Researcher: The target is the copper chaperone CopZ from Bacillota: MEKQTFIVEGMSCNHCKNAVETAVGALPGVKTAEVDLAAKQLTVEFDASILSIARIKSAIEEQGYDVA

The starting nanobody, numbered sequentially along its chain, is: EVQLVESGGGLVQAGGSLRLFCAASGFTVSDYLMAWLRQAPGKRREWVALIDDDGEINYAKSVKDRFTISRDNAKNTVSLQMNSLKPEDTAIYFCAKRSYDGGFPGLSWGQGTQVTVSS

Predicted complex (target, then binder):
């Protein structure tokens, strides 16, 4: 299991938090996904042998947000 | 013990409607974020609708205005009304609950129910 924090631009509300956490949480290999709206951060615990950082970034961007 | 059992799937023609149900046991659905996920053959599992513990509802862009999520707290169920169905809506649909492990949220889901939309 790896733990990675992403800086996610454009998240400003609980709607954004729910969408990002659910989209990332649905990916195979994700154990937890938590958004901190104040910090504009997503922290993901995942199995790096089956899920890449690039795929996680892609899932966030598909929700309409930019990853730094 | 937490259990999620999906039902209501089936074969429907394009433009038709279908209602899915999720029976939950071992927890109260109104205390958690609940979601409907789907997975089409050869595609990643994606969320389509959610309702959180404050009652806020959100839909994926691809299903907005066609799908409606609701919950029945008296029956401890969550349902998904699917209207104007398209062949691309064909998938296994899963009822999901937000779970916590060490204080960090994740998702758990049931076995799923198959929805097939023919043209």
């Amino acid at each position: 299991m790896e733990k990675q924090t992403f800086i996610v631009e454009g998240m400003s509300c609980n709607h954004c938090k729910n969408a990002v956490e659910t989209a990332v949480g649905a990916l195979p290999g994700v154990k937890t996904a938590e958004v901190d709206l104040a910090a504009k951060q997503l922290t993901v615990e995942f199995d790096a042998s089956i899920l890449s950082i690039a795929r996680i970034k892609s899932a966030i961007e598909e929700q309409g947000y930019d990853v730094a | 013990e937490v259990q999620l059992v999906e039902s209501g799937g089936g074969l429907v023609q394009a433009g038709g409607s279908l209602r899915l149900f999720c029976a939950a046991s071992g927890f109260t659905v109104s205390d958690y974020l609940m979601a409907w996920l789907r997975q089409a053959p050869g595609k990643r599992r994606e969320w389509v609708a959610l309702i959180d513990d404050d009652g806020e509802i959100n839909y994926a862009k691809s299903v907005k205005d066609r799908f409606t999520i609701s919950r029945d707290n008296a029956k401890n169920t969550v349902s998904l009304q699917m209207n104007s169905l398209k062949p691309e809506d064909t998938a296994i649909y899963f009822c999901a609950k937000r779970s916590y492990d060490g204080g960090f949220p994740g998702l758990s889901w049931g076995q799923g129910t198959q929805v097939t939309v023919s043209s």

Modeller: All structures and outcomes here are computed predictions, with no experimental check behind them.

Researcher: The first trial is L33D, in the binder's CDR1. What happens?

Modeller: The modelled interaction gets much weaker. L33 rests against target N18, whereas the aspartate variant has no reliable pose. Putting a charge where a nonpolar side chain packs may cost too much in lost hydration.

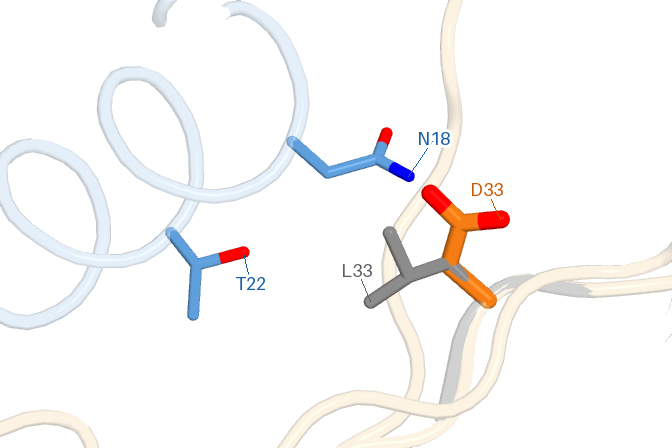
L33D laid onto the parent's pose near target N18 and T22, with the old side chain gray, the new one orange and target residues blue. Only one of the repeated predictions is pictured each time, with dashes for its possible hydrogen bonds; some don't hold up in repeat predictions, and the text doesn't count them.

Researcher: What about P105Y, in CDR3?

Modeller: It weakens the modelled interaction. P105 lies against target E34 and makes a backbone-to-backbone hydrogen bond with A33, in a target strand. With tyrosine the placement is uncertain; proline's rigidity may help hold the loop against that strand.

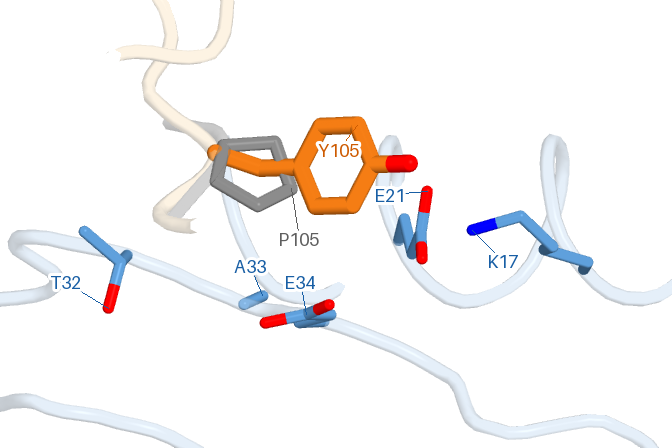
P105Y with target T32, A33 and E34.

Researcher: And R98N, in the same loop?

Modeller: The modelled interaction becomes far weaker. R98 forms a salt bridge with target E21 and a hydrogen bond with target N18. The variant cannot be placed with confidence, but a short, neutral asparagine could not replace that charge pair.

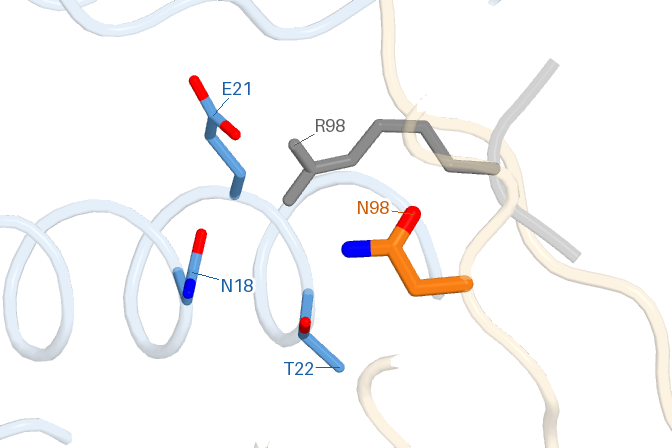
R98N beside target N18, E21 and T22.

Researcher: How does L50Y, in CDR2, fare?

Modeller: It gives a weaker modelled interaction. L50 sits against N18 on a target helix. Tyrosine yields no dependable pose, perhaps because its ring is too large for the space.

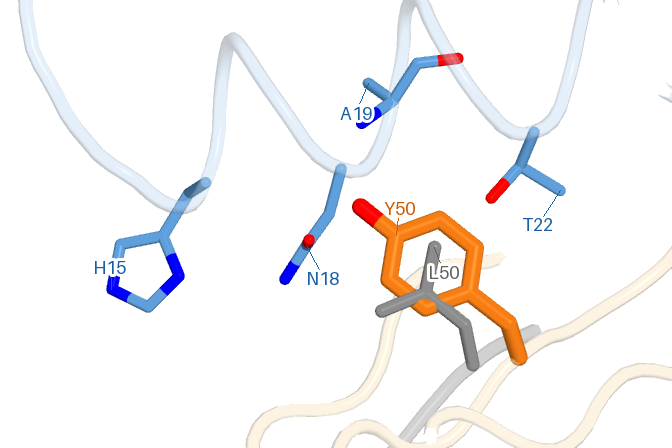
L50Y with target H15, N18, A19 and T22.

Researcher: Back in CDR3, what does P105N do?

Modeller: The modelled interaction weakens. The pose is too uncertain to tell whether proline's contacts with target A33 and E34 survive. Since asparagine is much smaller than tyrosine, bulk alone seems unlikely to explain both losses.

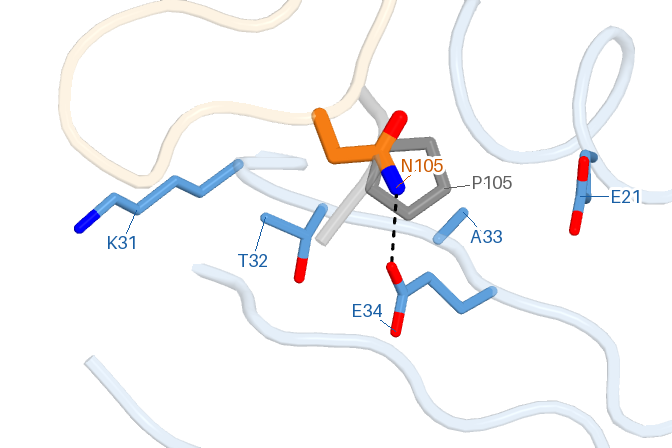
P105N alongside target K31, T32, A33 and E34.

Researcher: What comes of L50I, in CDR2?

Modeller: The modelled interaction gets much stronger. Isoleucine keeps leucine's contact with target N18 and also reaches target T22. It has the same size but branches nearer the backbone, which probably fits this helix face more closely. The L50I design becomes the parent.

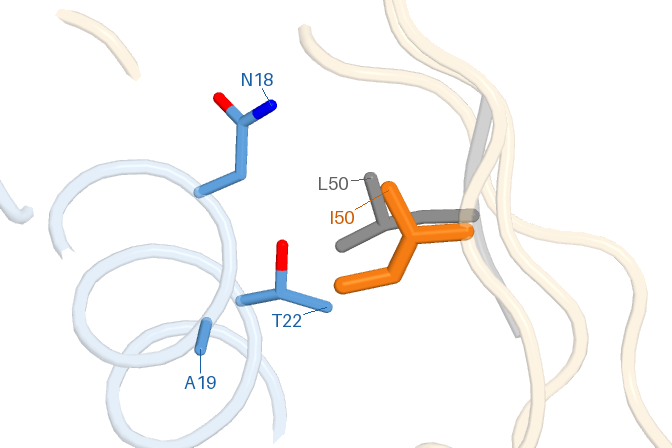
L50I next to target N18, A19 and T22.

Researcher: On that parent, what does D101E do in CDR3?

Modeller: The modelled interaction is essentially unchanged. D101 touches target K31 and forms a salt bridge with it. The longer glutamate touches target K31 and T32 but lacks the bridge, so gain and loss may cancel. The parent keeps D101.

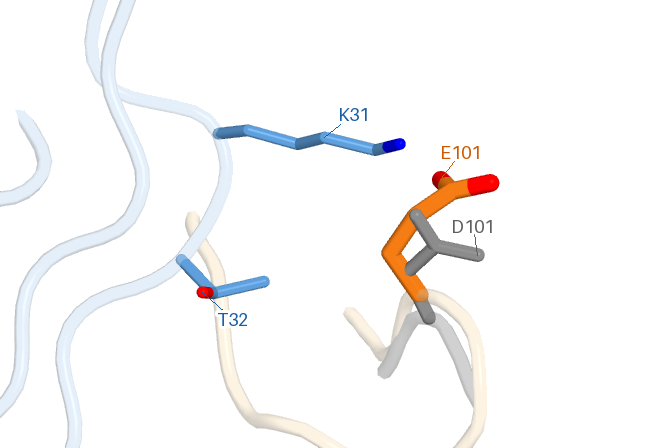
D101E with target K31 and T32.

Researcher: And E56A, in CDR2?

Modeller: That swap makes the modelled interaction weaker. E56 hydrogen-bonds to target N14 and leans on target H15. Alanine keeps only the H15 contact, and binder D52 loses its own bond to N14, suggesting that these polar contacts support each other.

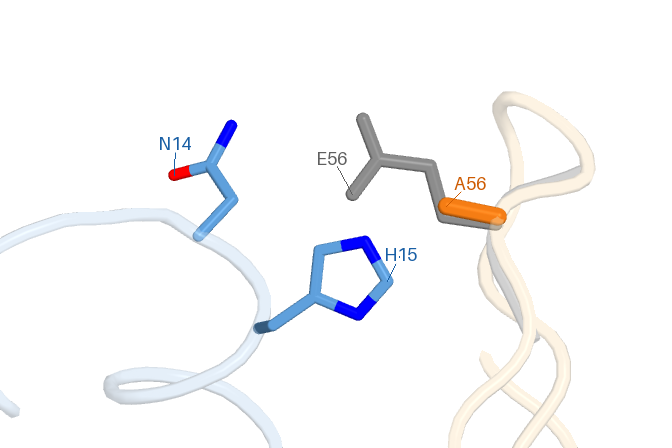
E56A near target N14 and H15.

Researcher: How does P105H turn out in CDR3?

Modeller: The modelled interaction is much weaker. Histidine retains the backbone bond to target A33 and the packing against E34, even adding a hydrogen bond to the latter. Elsewhere, however, binder L37 leaves target A26, and binder D101 stops packing against target K31. The local gain may come at the price of shifting the binder.

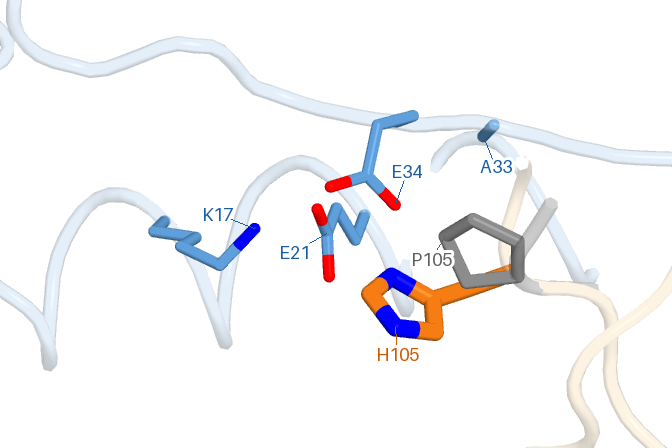
P105H with target K17, E21, A33 and E34.

Researcher: What is the effect of N58D, in CDR2?

Modeller: A weaker modelled interaction. N58 rests on target H15 and hydrogen-bonds to its backbone, while aspartate only grazes it. Binder E56 also loses its bond to target N14. The amide's ability to donate a hydrogen bond may matter in this parent.

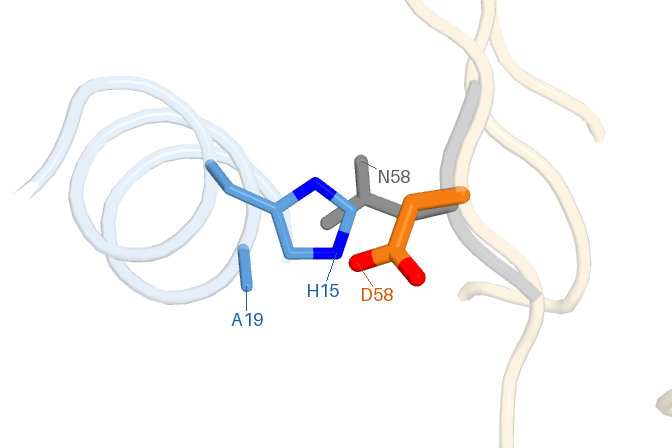
N58D beside target H15 and A19.

Researcher: Staying in CDR2, what about E56Y?

Modeller: The modelled interaction weakens sharply. Glutamate's contacts with target N14 and H15 give way to an uncertain pose. Like alanine, tyrosine removes the carboxylate, and its bulk may add a further penalty.

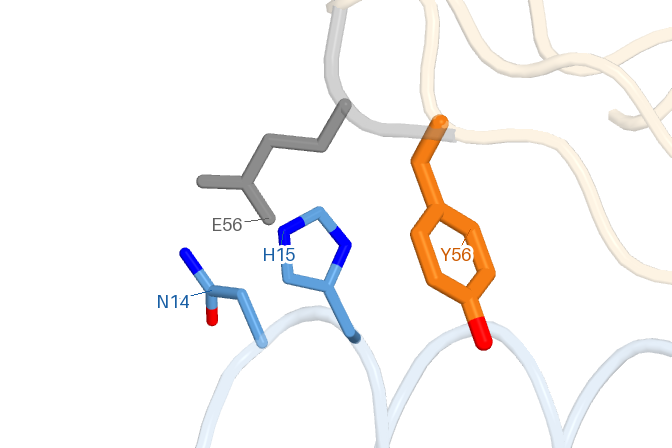
E56Y with target N14 and H15.

Researcher: What happens with P105L, in CDR3?

Modeller: Here the modelled interaction gets far weaker. Leucine preserves proline's contacts with target A33 and E34. Yet binder L37 no longer touches target A26, binder R45 loses its hydrogen bond to that residue's backbone, and binder D101 loses its packing against target K31. As with histidine, the effect seems to spread beyond the loop.

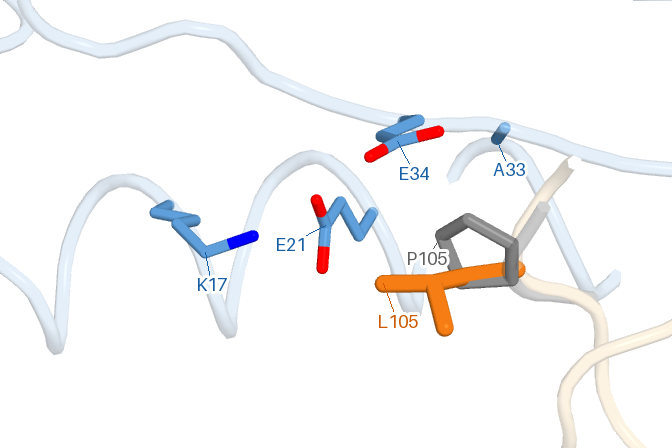
P105L near target K17, E21, A33 and E34.

Researcher: And E56H, in CDR2?

Modeller: It leaves the modelled interaction much weaker. No trustworthy pose shows what replaces glutamate's contacts with target N14 and H15. Histidine can form hydrogen bonds, so that ability alone appears insufficient; glutamate's charge or flexible reach probably counts.

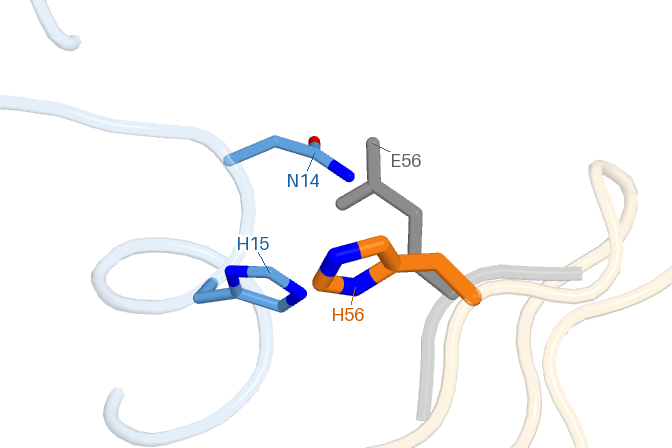
E56H laid onto the parent's pose beside target N14 and H15.

Researcher: What does F104K do, in CDR3?

Modeller: The modelled interaction gets stronger. Lysine lies against target T32, as phenylalanine does, and adds a salt bridge with target E34. Its long hydrocarbon stem and charged tip seem to suit this strand, outweighing the contact that binder L107 loses with target T22. The parent now carries L50I and F104K.

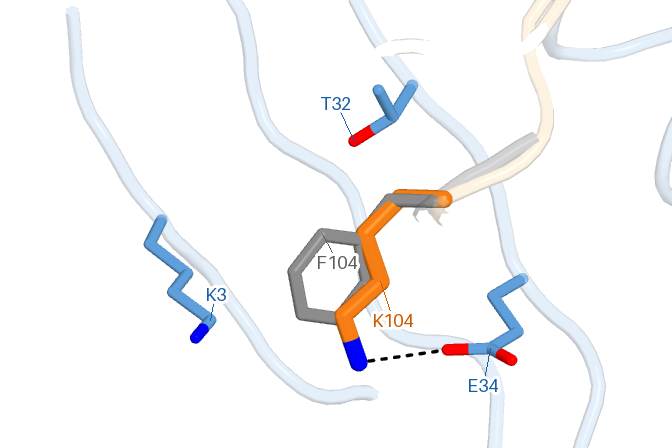
F104K with target K3, T32 and E34.

Researcher: How does the CDR2 swap N58D fare on this parent?

Modeller: The modelled interaction stays about level. Aspartate again gives up the backbone bond to target H15 and hardly touches that residue, while binder E56 loses its contacts with target N14 and H15. The contacts don't explain why the swap is tolerated this time. N58 stays.

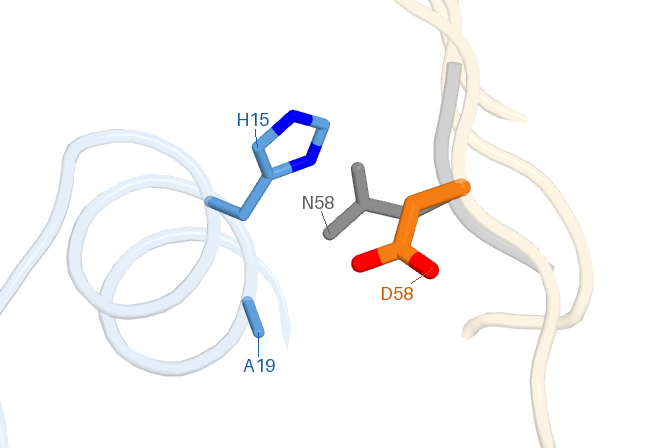
N58D near target H15 and A19.

Researcher: What about R98H, in CDR3?

Modeller: A much weaker modelled interaction results. In the parent, R98 pairs with target E21; with histidine, the binder's position is unresolved. Being shorter and mostly uncharged, histidine is probably a poor partner for that glutamate.

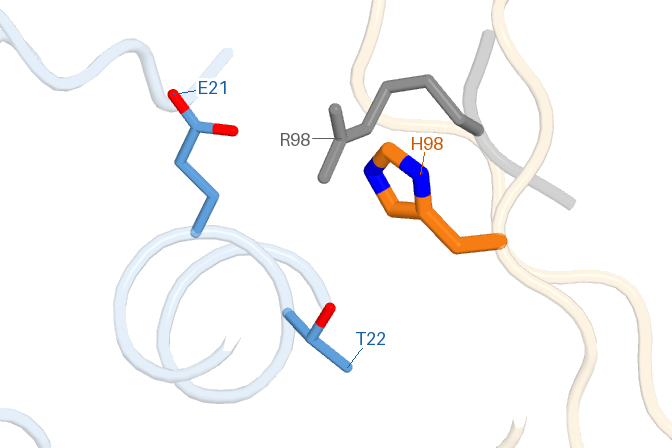
R98H with target E21 and T22.

Researcher: And A35L, in CDR1?

Modeller: The modelled interaction weakens greatly. A35 only brushes target T22, and the leucine variant has no reliable placement. A light contact need not mean spare room: leucine may crowd the target helix or the binder's own side chains.

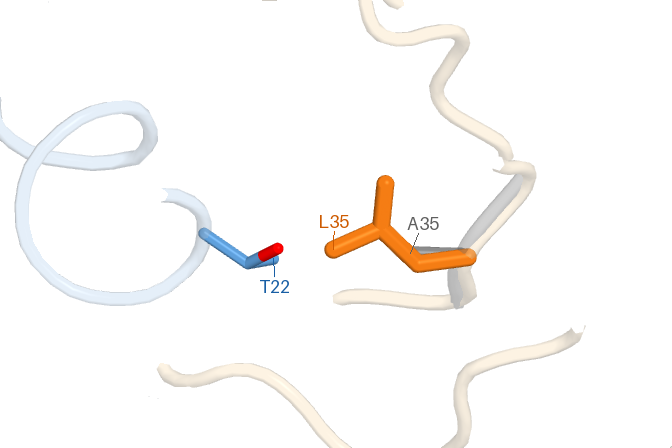
A35L laid onto the parent's pose near target T22.

Researcher: What does R98L bring, in CDR3?

Modeller: It makes the modelled interaction far weaker. The pose is uncertain, and leucine cannot form arginine's salt bridge with target E21. Asparagine, histidine and leucine all fare poorly here, which points to a need for a long, positive side chain.

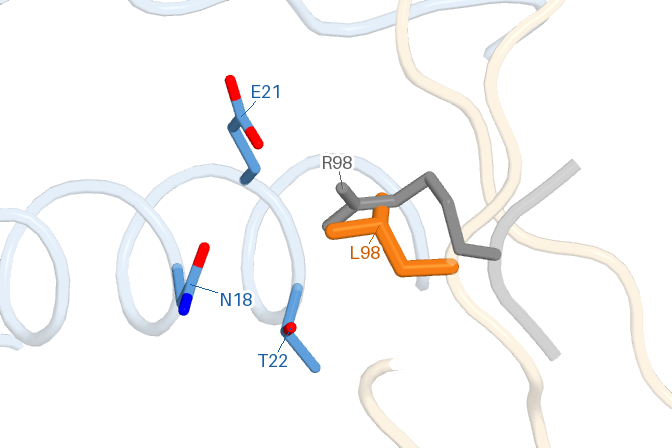
R98L beside target N18, E21 and T22.

Researcher: How about L107V, also in CDR3?

Modeller: The modelled interaction gets much weaker. L107 covers target G25 and A26, but the shorter valine reaches only G25. In CDR2, binder D52 and E56 lose their hydrogen bonds to target N14, and binder N58 loses its bond to target H15. Leucine may help seat the binder along the whole helix.

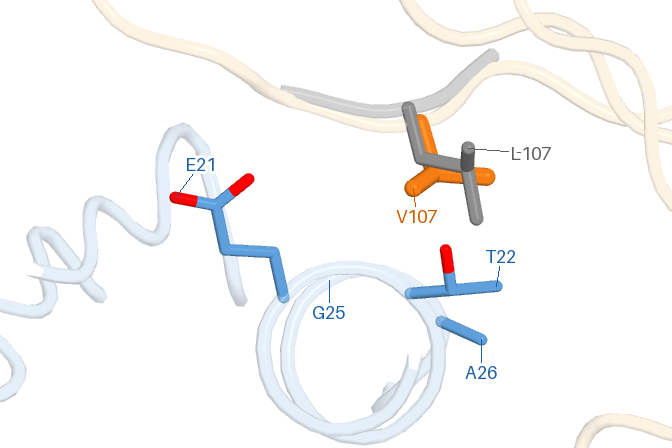
L107V with target E21, T22, G25 and A26.

Researcher: Which design comes out best overall?

Modeller: The one carrying L50I and F104K, with a confidently predicted interface and a much stronger modelled interaction than the start: EVQLVESGGGLVQAGGSLRLFCAASGFTVSDYLMAWLRQAPGKRREWVAIIDDDGEINYAKSVKDRFTISRDNAKNTVSLQMNSLKPEDTAIYFCAKRSYDGGKPGLSWGQGTQVTVSS

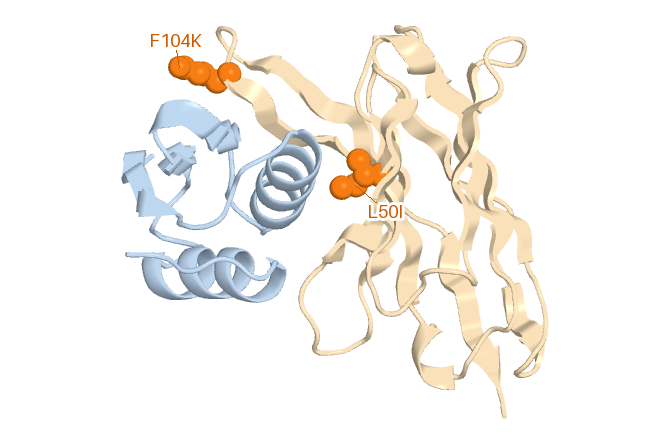
The whole final complex, with the target pale blue, the binder pale orange and the L50I and F104K side chains as orange spheres.

Researcher: So what does this target want from a binder?

Modeller: The predictions favor closely fitted nonpolar side chains along the target helix: binder I50 against T22, L33 against N18, and L107 over G25 and A26, with a small alanine at binder position 35. Framework residues L37, W47 and W109 also pack there, though no swap tests them.

Around that patch, they favor complementary charges, with binder R98 facing target E21 and binder K104 facing target E34. Near target K31, either acidic residue serves at binder position 101. Binder D52, E56 and N58 supply hydrogen bonds around target N14 and H15, although the need for N58 depends on the parent. Proline is preferred at binder position 105, where the backbone pairs with target A33.

The predictions argue against an acid at binder position 33, extra bulk at 35, aromatic rings at 50 or 56, shortening E56 or L107, and replacing R98 or P105, even when the local contacts look intact.